The target was a SnoaL-like domain-containing protein from leotiomyceta.

Target sequence: MHRFLIISLISIMSSYASEYPVGDKFDPEYKAFFEQFYETSDTPSAHEKYSNQFTQDATLIMASKKAHGREEILSLRKGMWEKVNSRKHTAVKIYPFGSDSDEAMLYGKVEYRLKDGREATVDWAARAHLVKQDGAVMMDFYQVYLDTAAQNPSK

Starting minibinder sequence: QSQESLREEIEQLENQAEAQFEKVMEALQRRQQASEEVEENGDMSDDEKDAIMAEAQREVEEAIDEFERIMAALREARRRAAQ

All structures and outcomes here are computed predictions, and none has been checked by experiment.

## Step 1: positions 18, 22, 35 and 40

With Glu18Ser + Glu22Asp + Ser35Arg + Glu40Phe, the binder's predicted hold on the target tightened greatly. On the binder's first helix, Glu18 had paired with target Arg127 but sat near the like-charged Glu103. Ser18 hydrogen-bonded to Arg127 instead, and Asp22 supplied a salt bridge to it. Arg35 paired with target Asp147, while Phe40 made no lasting contact. Better charge matching probably helped, though no edit was isolated. This became the running best.

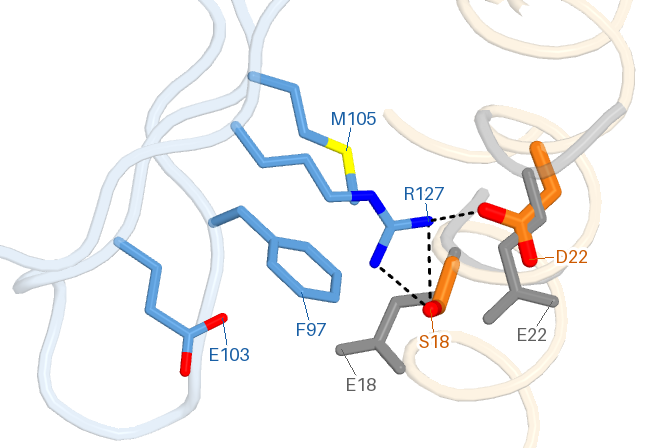
Glu18Ser + Glu22Asp near target Phe97, Glu103 and Arg127, with old side chains gray, new ones orange and target residues blue. Each close-up shows one of several predicted models, with close polar atoms joined by dashes; a bond that most other predictions lack is treated as absent in the text.

## Step 2: positions 21, 35, 68 and 74

Against the running best, Phe21Glu + Arg35Thr + Glu68Arg + Leu74Asp was predicted to bind far more weakly. No reliable pose emerged. Phe21 had lain on target Met105 and Ala125 through Arg127, a largely nonpolar surface ill suited to a carboxylate. The edits also removed the binder's salt-bridge partners for target Asp147 and Lys93.

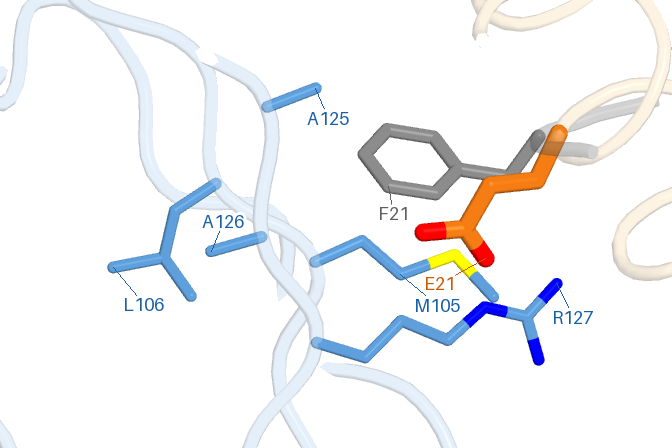
Phe21Glu laid onto the earlier pose, near target Met105, Ala125 and Arg127.

## Step 3: position 71

The model suggested that Met71Tyr greatly enhanced recognition of the target. On the binder's second helix, Met71 had rested only against target Tyr95. Tyr71 also reached Pro21 and Pro96 and hydrogen-bonded to the Pro96 backbone, as suits a broad ring with a polar tip. Nearby, binder Leu74 settled on target Phe97, and binder Arg75 bonded to the backbone of target Val22. The edit was carried forward.

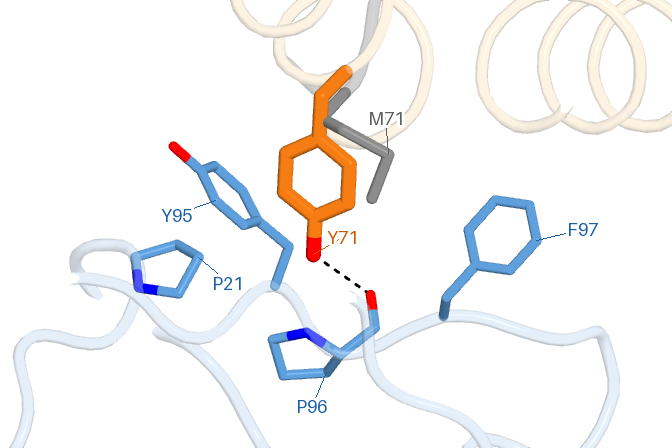
Met71Tyr beside target Pro21, Tyr95 and Pro96.

## Step 4: positions 29, 39 and 71

The Gln29Lys + Glu39Ala + Tyr71Met variant was expected to bind much more weakly than the running best. Lys29 still leaned on target Tyr145, and Glu39 had had little contact to lose. Met71, however, fell back to Tyr95 alone and Arg75 lost its bond to the target backbone, undoing the previous gain.

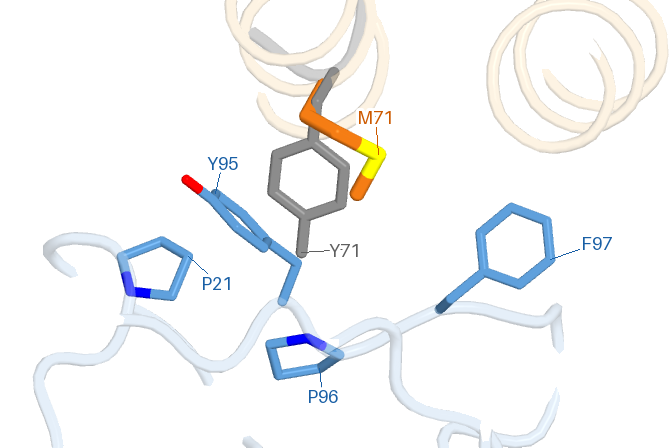
Tyr71Met beside target Pro21, Tyr95 and Pro96.

## Step 5: positions 22, 29, 60 and 71

Asp22Glu + Gln29Lys + Val60Met + Tyr71Met loosened the predicted hold. Met71 touched target Phe97 but lacked the tyrosine's contacts, and Glu22 dropped the Arg127 salt bridge. New packing by Met60 and Leu28 on target Asp123 may have softened the loss.

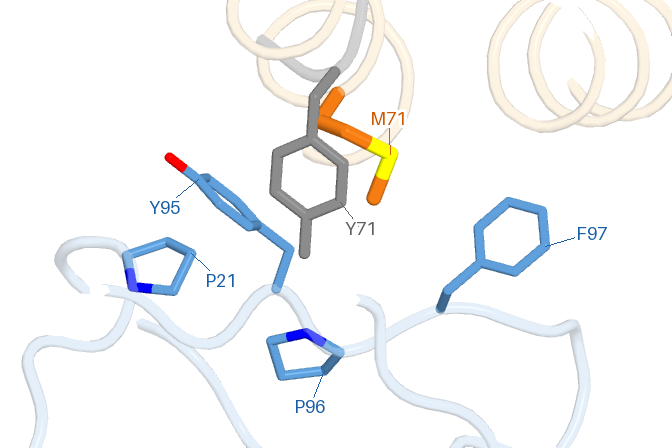
Tyr71Met among target Tyr95, Pro96 and Phe97.

## Step 6: positions 32, 71, 74 and 75

Gln32Glu + Tyr71Trp + Leu74Glu + Arg75His and the running best were predicted to bind about equally. Trp71 kept the packing on target Pro21 and Tyr95 and the bond to the Pro96 backbone, so another aromatic donor could apparently serve. Glu32 traded hydrogen bonds with target Thr148 for one with Tyr145, near the like-charged Asp147. Glu74 and His75 only grazed the target. The running best stayed.

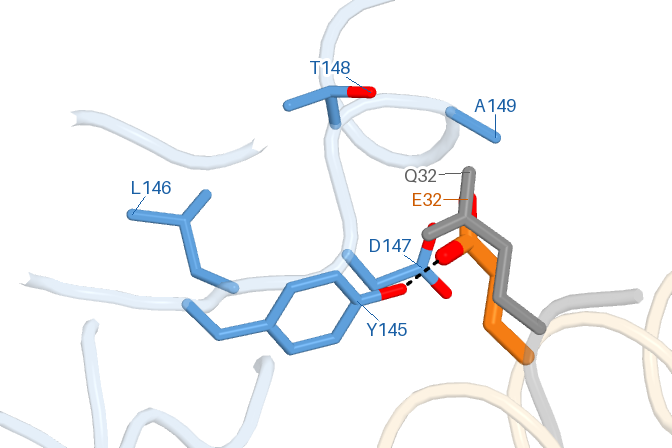
Gln32Glu near target Tyr145, Asp147 and Thr148.

## Step 7: positions 32, 35, 67 and 71

In the model, Gln32Tyr + Arg35Lys + Phe67Trp + Tyr71Trp severely hindered recognition. The binder found no convincing placement. Trp71 had just been tolerated, so suspicion fell on the other edits or their combination. Gln32 had bonded to target Thr148, Arg35 had paired with Asp147, and Phe67 had covered Tyr95 and Met105.

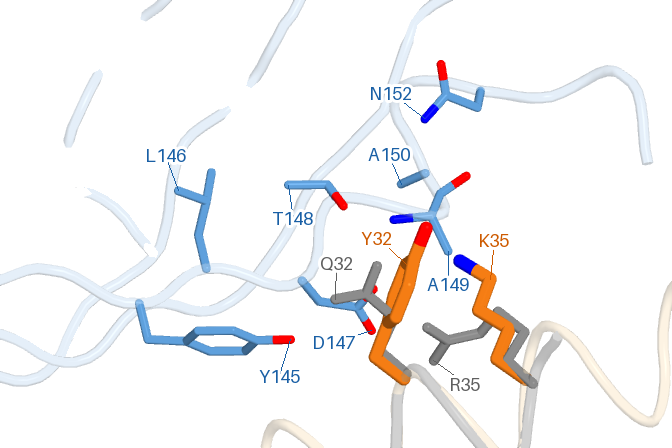
Gln32Tyr + Arg35Lys laid onto the earlier pose, near target Asp147, Thr148 and Ala149.

## Step 8: positions 21, 25 and 68

Phe21Ile + Met25Leu + Glu68Leu was expected to show far weaker binding. Ile21 kept target Met105 and Arg127 but missed Ala125 and Ala126, and Leu25 also left Ala126. Branched side chains seemed to cover this flat stretch of strand less well. Leu68 meanwhile gave up the salt bridge to target Lys93 and the hydrogen bond to Tyr95.

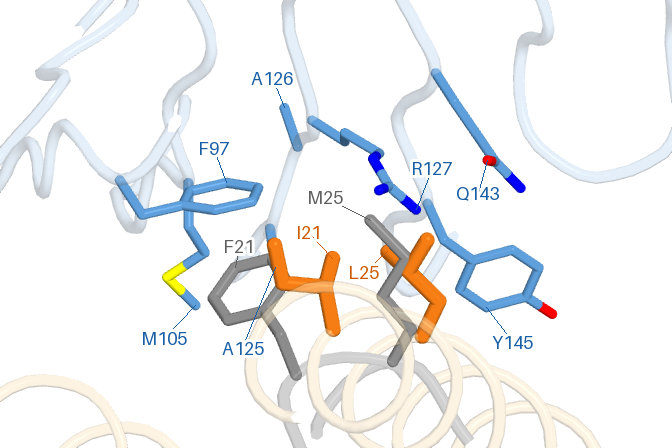
Phe21Ile + Met25Leu near target Met105, Ala125, Ala126 and Arg127.

## Step 9: positions 21, 71 and 74

With Phe21Leu + Tyr71Arg + Leu74Gln, the computed hold loosened sharply. No pose could be trusted. The binder had lost both the ring on target Met105 and the ring on Tyr95, and its contact with Phe97 at position 74 had turned polar, probably leaving too little nonpolar surface to seat it.

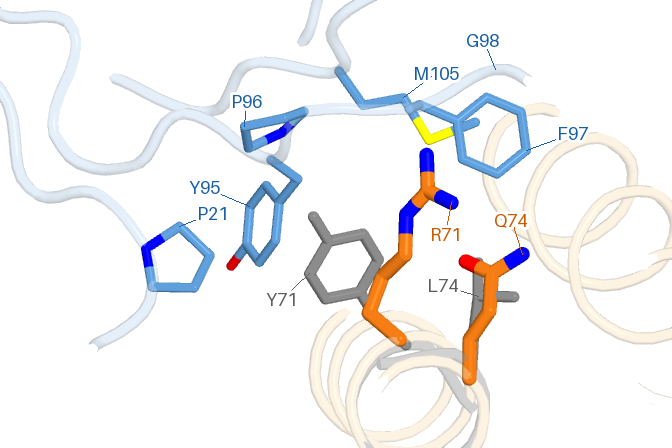
Tyr71Arg + Leu74Gln laid onto the earlier pose, near target Tyr95, Pro96 and Phe97.

## Step 10: positions 14, 64 and 71

Next to the running best, Glu14Met + Ile64Ala + Tyr71Asp was a far weaker predicted binder. Met14 touched target Phe97 as before, but Ala64 was too short to reach Tyr107. Asp71 kept only Tyr95, having neither a ring for the target's prolines nor a donor for the Pro96 backbone.

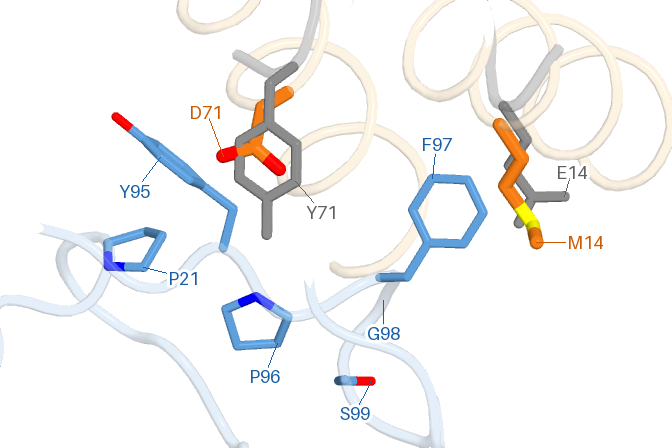
Tyr71Asp + Glu14Met near target Tyr95, Pro96 and Phe97.

## Step 11: position 14

The model suggested that Glu14Asp left recognition essentially unchanged. The shorter acid still rested on target Phe97, so the extra length seemed unimportant. The edit was not kept.

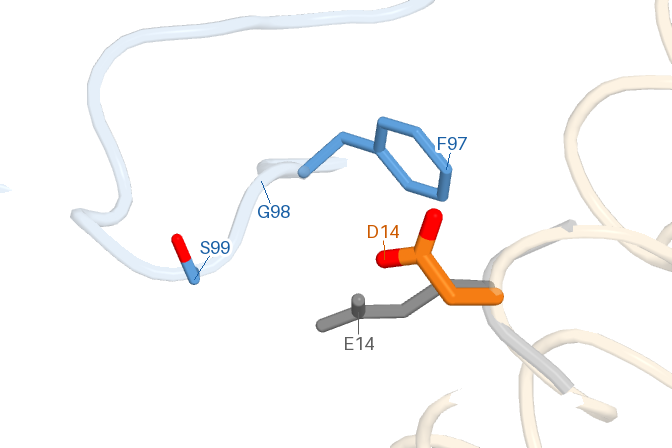
Glu14Asp beside target Phe97.

## Step 12: positions 21, 60 and 67

Phe21Gln + Val60Ile + Phe67Leu was expected to fall far below the running best in binding. The model could not place it with confidence. Val60 had only brushed target Tyr107, so the likelier cause was removing the phenylalanines that met target Met105 from both helices.

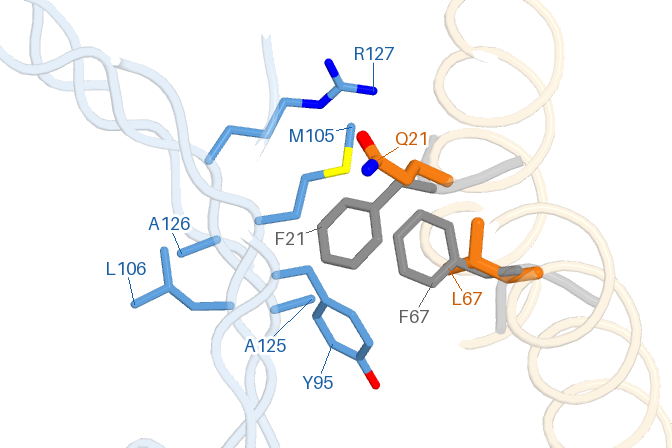
Phe21Gln + Phe67Leu laid onto the earlier pose, near target Tyr95, Met105 and Ala125.

## Step 13: positions 18, 21, 25 and 28

Ser18Thr + Phe21Asn + Met25Leu + Leu28Lys greatly loosened the predicted hold. The binder moved to a different pose, with Asn21 bonding to target Asp27 and Glu29, and Lys28 pairing with Asp100. Phe21, Met25 and Leu28 had formed a nonpolar stripe over target Ala125, and making it polar probably cost the original site.

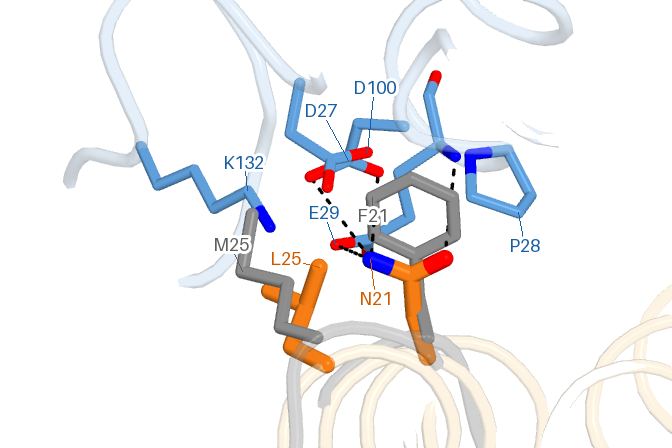
Phe21Asn + Met25Leu, with the old binder laid onto the new pose, near target Asp27, Glu29 and Asp100.

## Step 14: positions 32, 39 and 67

Gln32Leu + Glu39Gln + Phe67Trp was predicted to bind about as well as the running best. Leu32 exchanged the bonds to target Thr148 for packing on Ala149, and Gln39 stayed peripheral. Trp67 kept target Tyr95 and Met105 and added Phe97, so this ring alone was unlikely to explain step 7. None of the edits was kept.

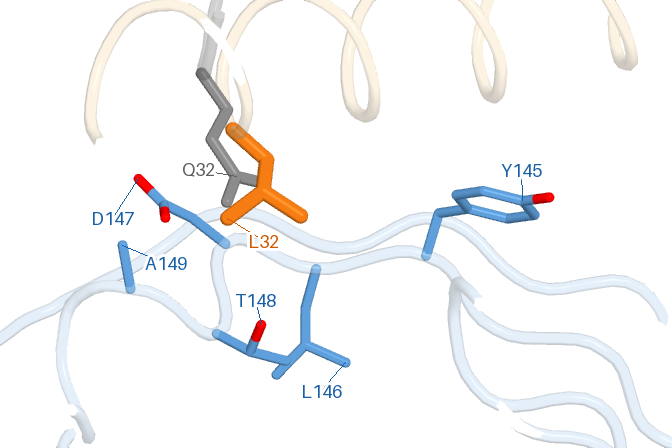
Gln32Leu near target Asp147, Thr148 and Ala149.

## Step 15: positions 18, 22, 29 and 71

According to the model, Ser18Glu + Asp22Glu + Gln29Lys + Tyr71Met strongly hindered recognition. Glu18 regained its salt bridge to target Arg127 but was again close to Glu103, and Glu22 let go of Arg127. Met71 once more lacked the proline contacts, so the loss could not be assigned to position 18.

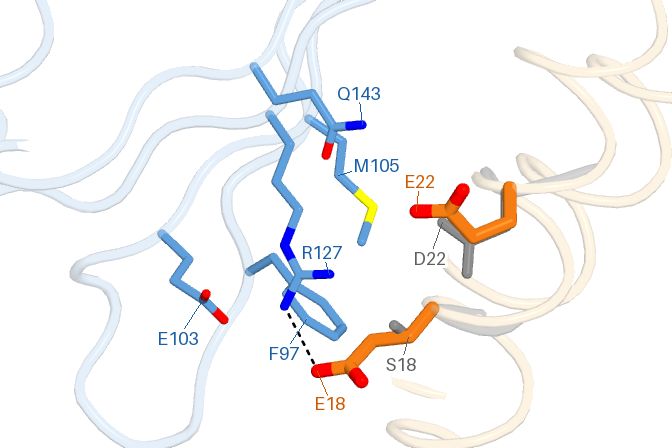
Ser18Glu + Asp22Glu near target Glu103, Arg127 and Gln143.

## Step 16: positions 29, 31 and 36

The Gln29Lys + Arg31Lys + Glu36Gln variant was expected to bind more strongly than the running best. Lys29 stayed on target Tyr145. Arg31 had formed salt bridges to target Asp123 and Asp147, whereas Lys31 paired with Asp123 and merely packed on Asp147. Gln36 reached target Ala149, and binder Gln57 gained a hydrogen bond to Asp123. Shedding negative charge near this acidic patch may have helped, though no edit was isolated. All three were carried forward.

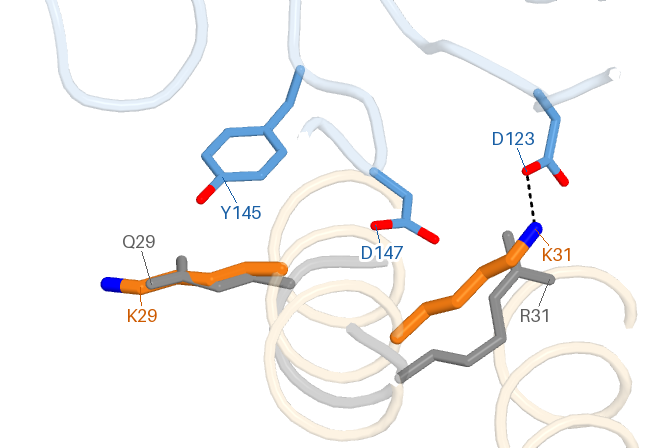
Arg31Lys + Gln29Lys near target Asp123, Tyr145 and Asp147.

## Step 17: position 22

With Asp22Glu, the predicted hold stayed about the same. Glu22 lost the salt bridge to target Arg127, and Ser18 lost its backbone hydrogen bond to that residue, so these contacts appeared dispensable here. Asp22 was retained.

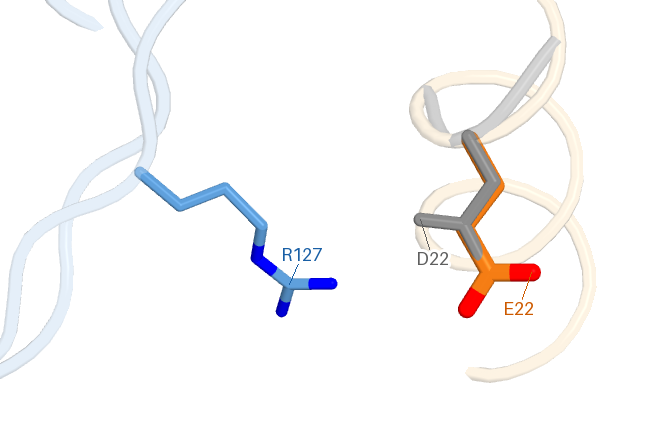
Asp22Glu beside target Arg127.

## The final design

The overall best came from step 16 and carried Glu18Ser + Glu22Asp + Gln29Lys + Arg31Lys + Ser35Arg + Glu36Gln + Glu40Phe + Met71Tyr. It had a confidently modelled interface and was predicted to bind far better than the start.

Final sequence: QSQESLREEIEQLENQASAQFDKVMEALKRKQQARQEVEFNGDMSDDEKDAIMAEAQREVEEAIDEFERIYAALREARRRAAQ

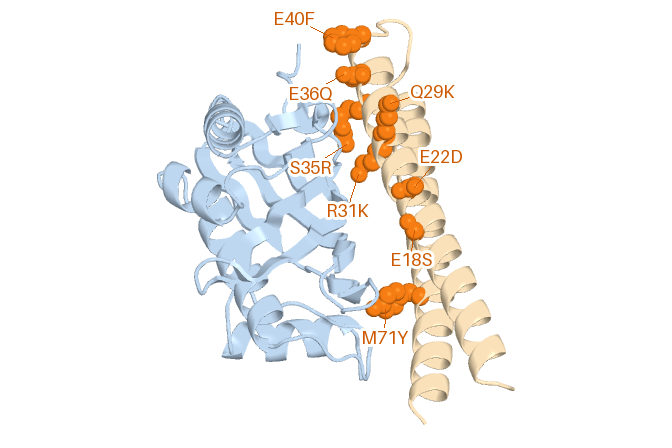
The final complex, with the target pale blue, the binder pale orange and side chains that differ from the start as orange spheres.

## What the target wants

The predictions favored nonpolar coverage of the target's strands. On the binder's first helix, that meant Phe21, Met25 and Leu28 over target Met105, Ala125, Ala126 and Tyr145. On the second, it meant Ile64 on target Tyr107 and an aromatic at 67 on Tyr95 and Met105. The clearest gain came at binder position 71, from a ring that packed on target Pro21 and Tyr95 and donated a hydrogen bond to the Pro96 backbone. Tyrosine did this, and tryptophan appeared acceptable.

Around this core, the predictions favored matched charges: binder Lys31 and Arg35 facing target Asp123 and Asp147, Glu68 facing Lys93, and a small neutral residue at 18 near Glu103 and Arg127. These preferences rested on combined edits and were less certain. Binder positions 14, 22 and 32 tolerated some change.

The main things to avoid were nonaromatic residues at binder positions 21 and 71, and polar ones in the first helix's nonpolar stripe. Every variant that replaced Phe21 was predicted to bind far more weakly, although each carried other edits too.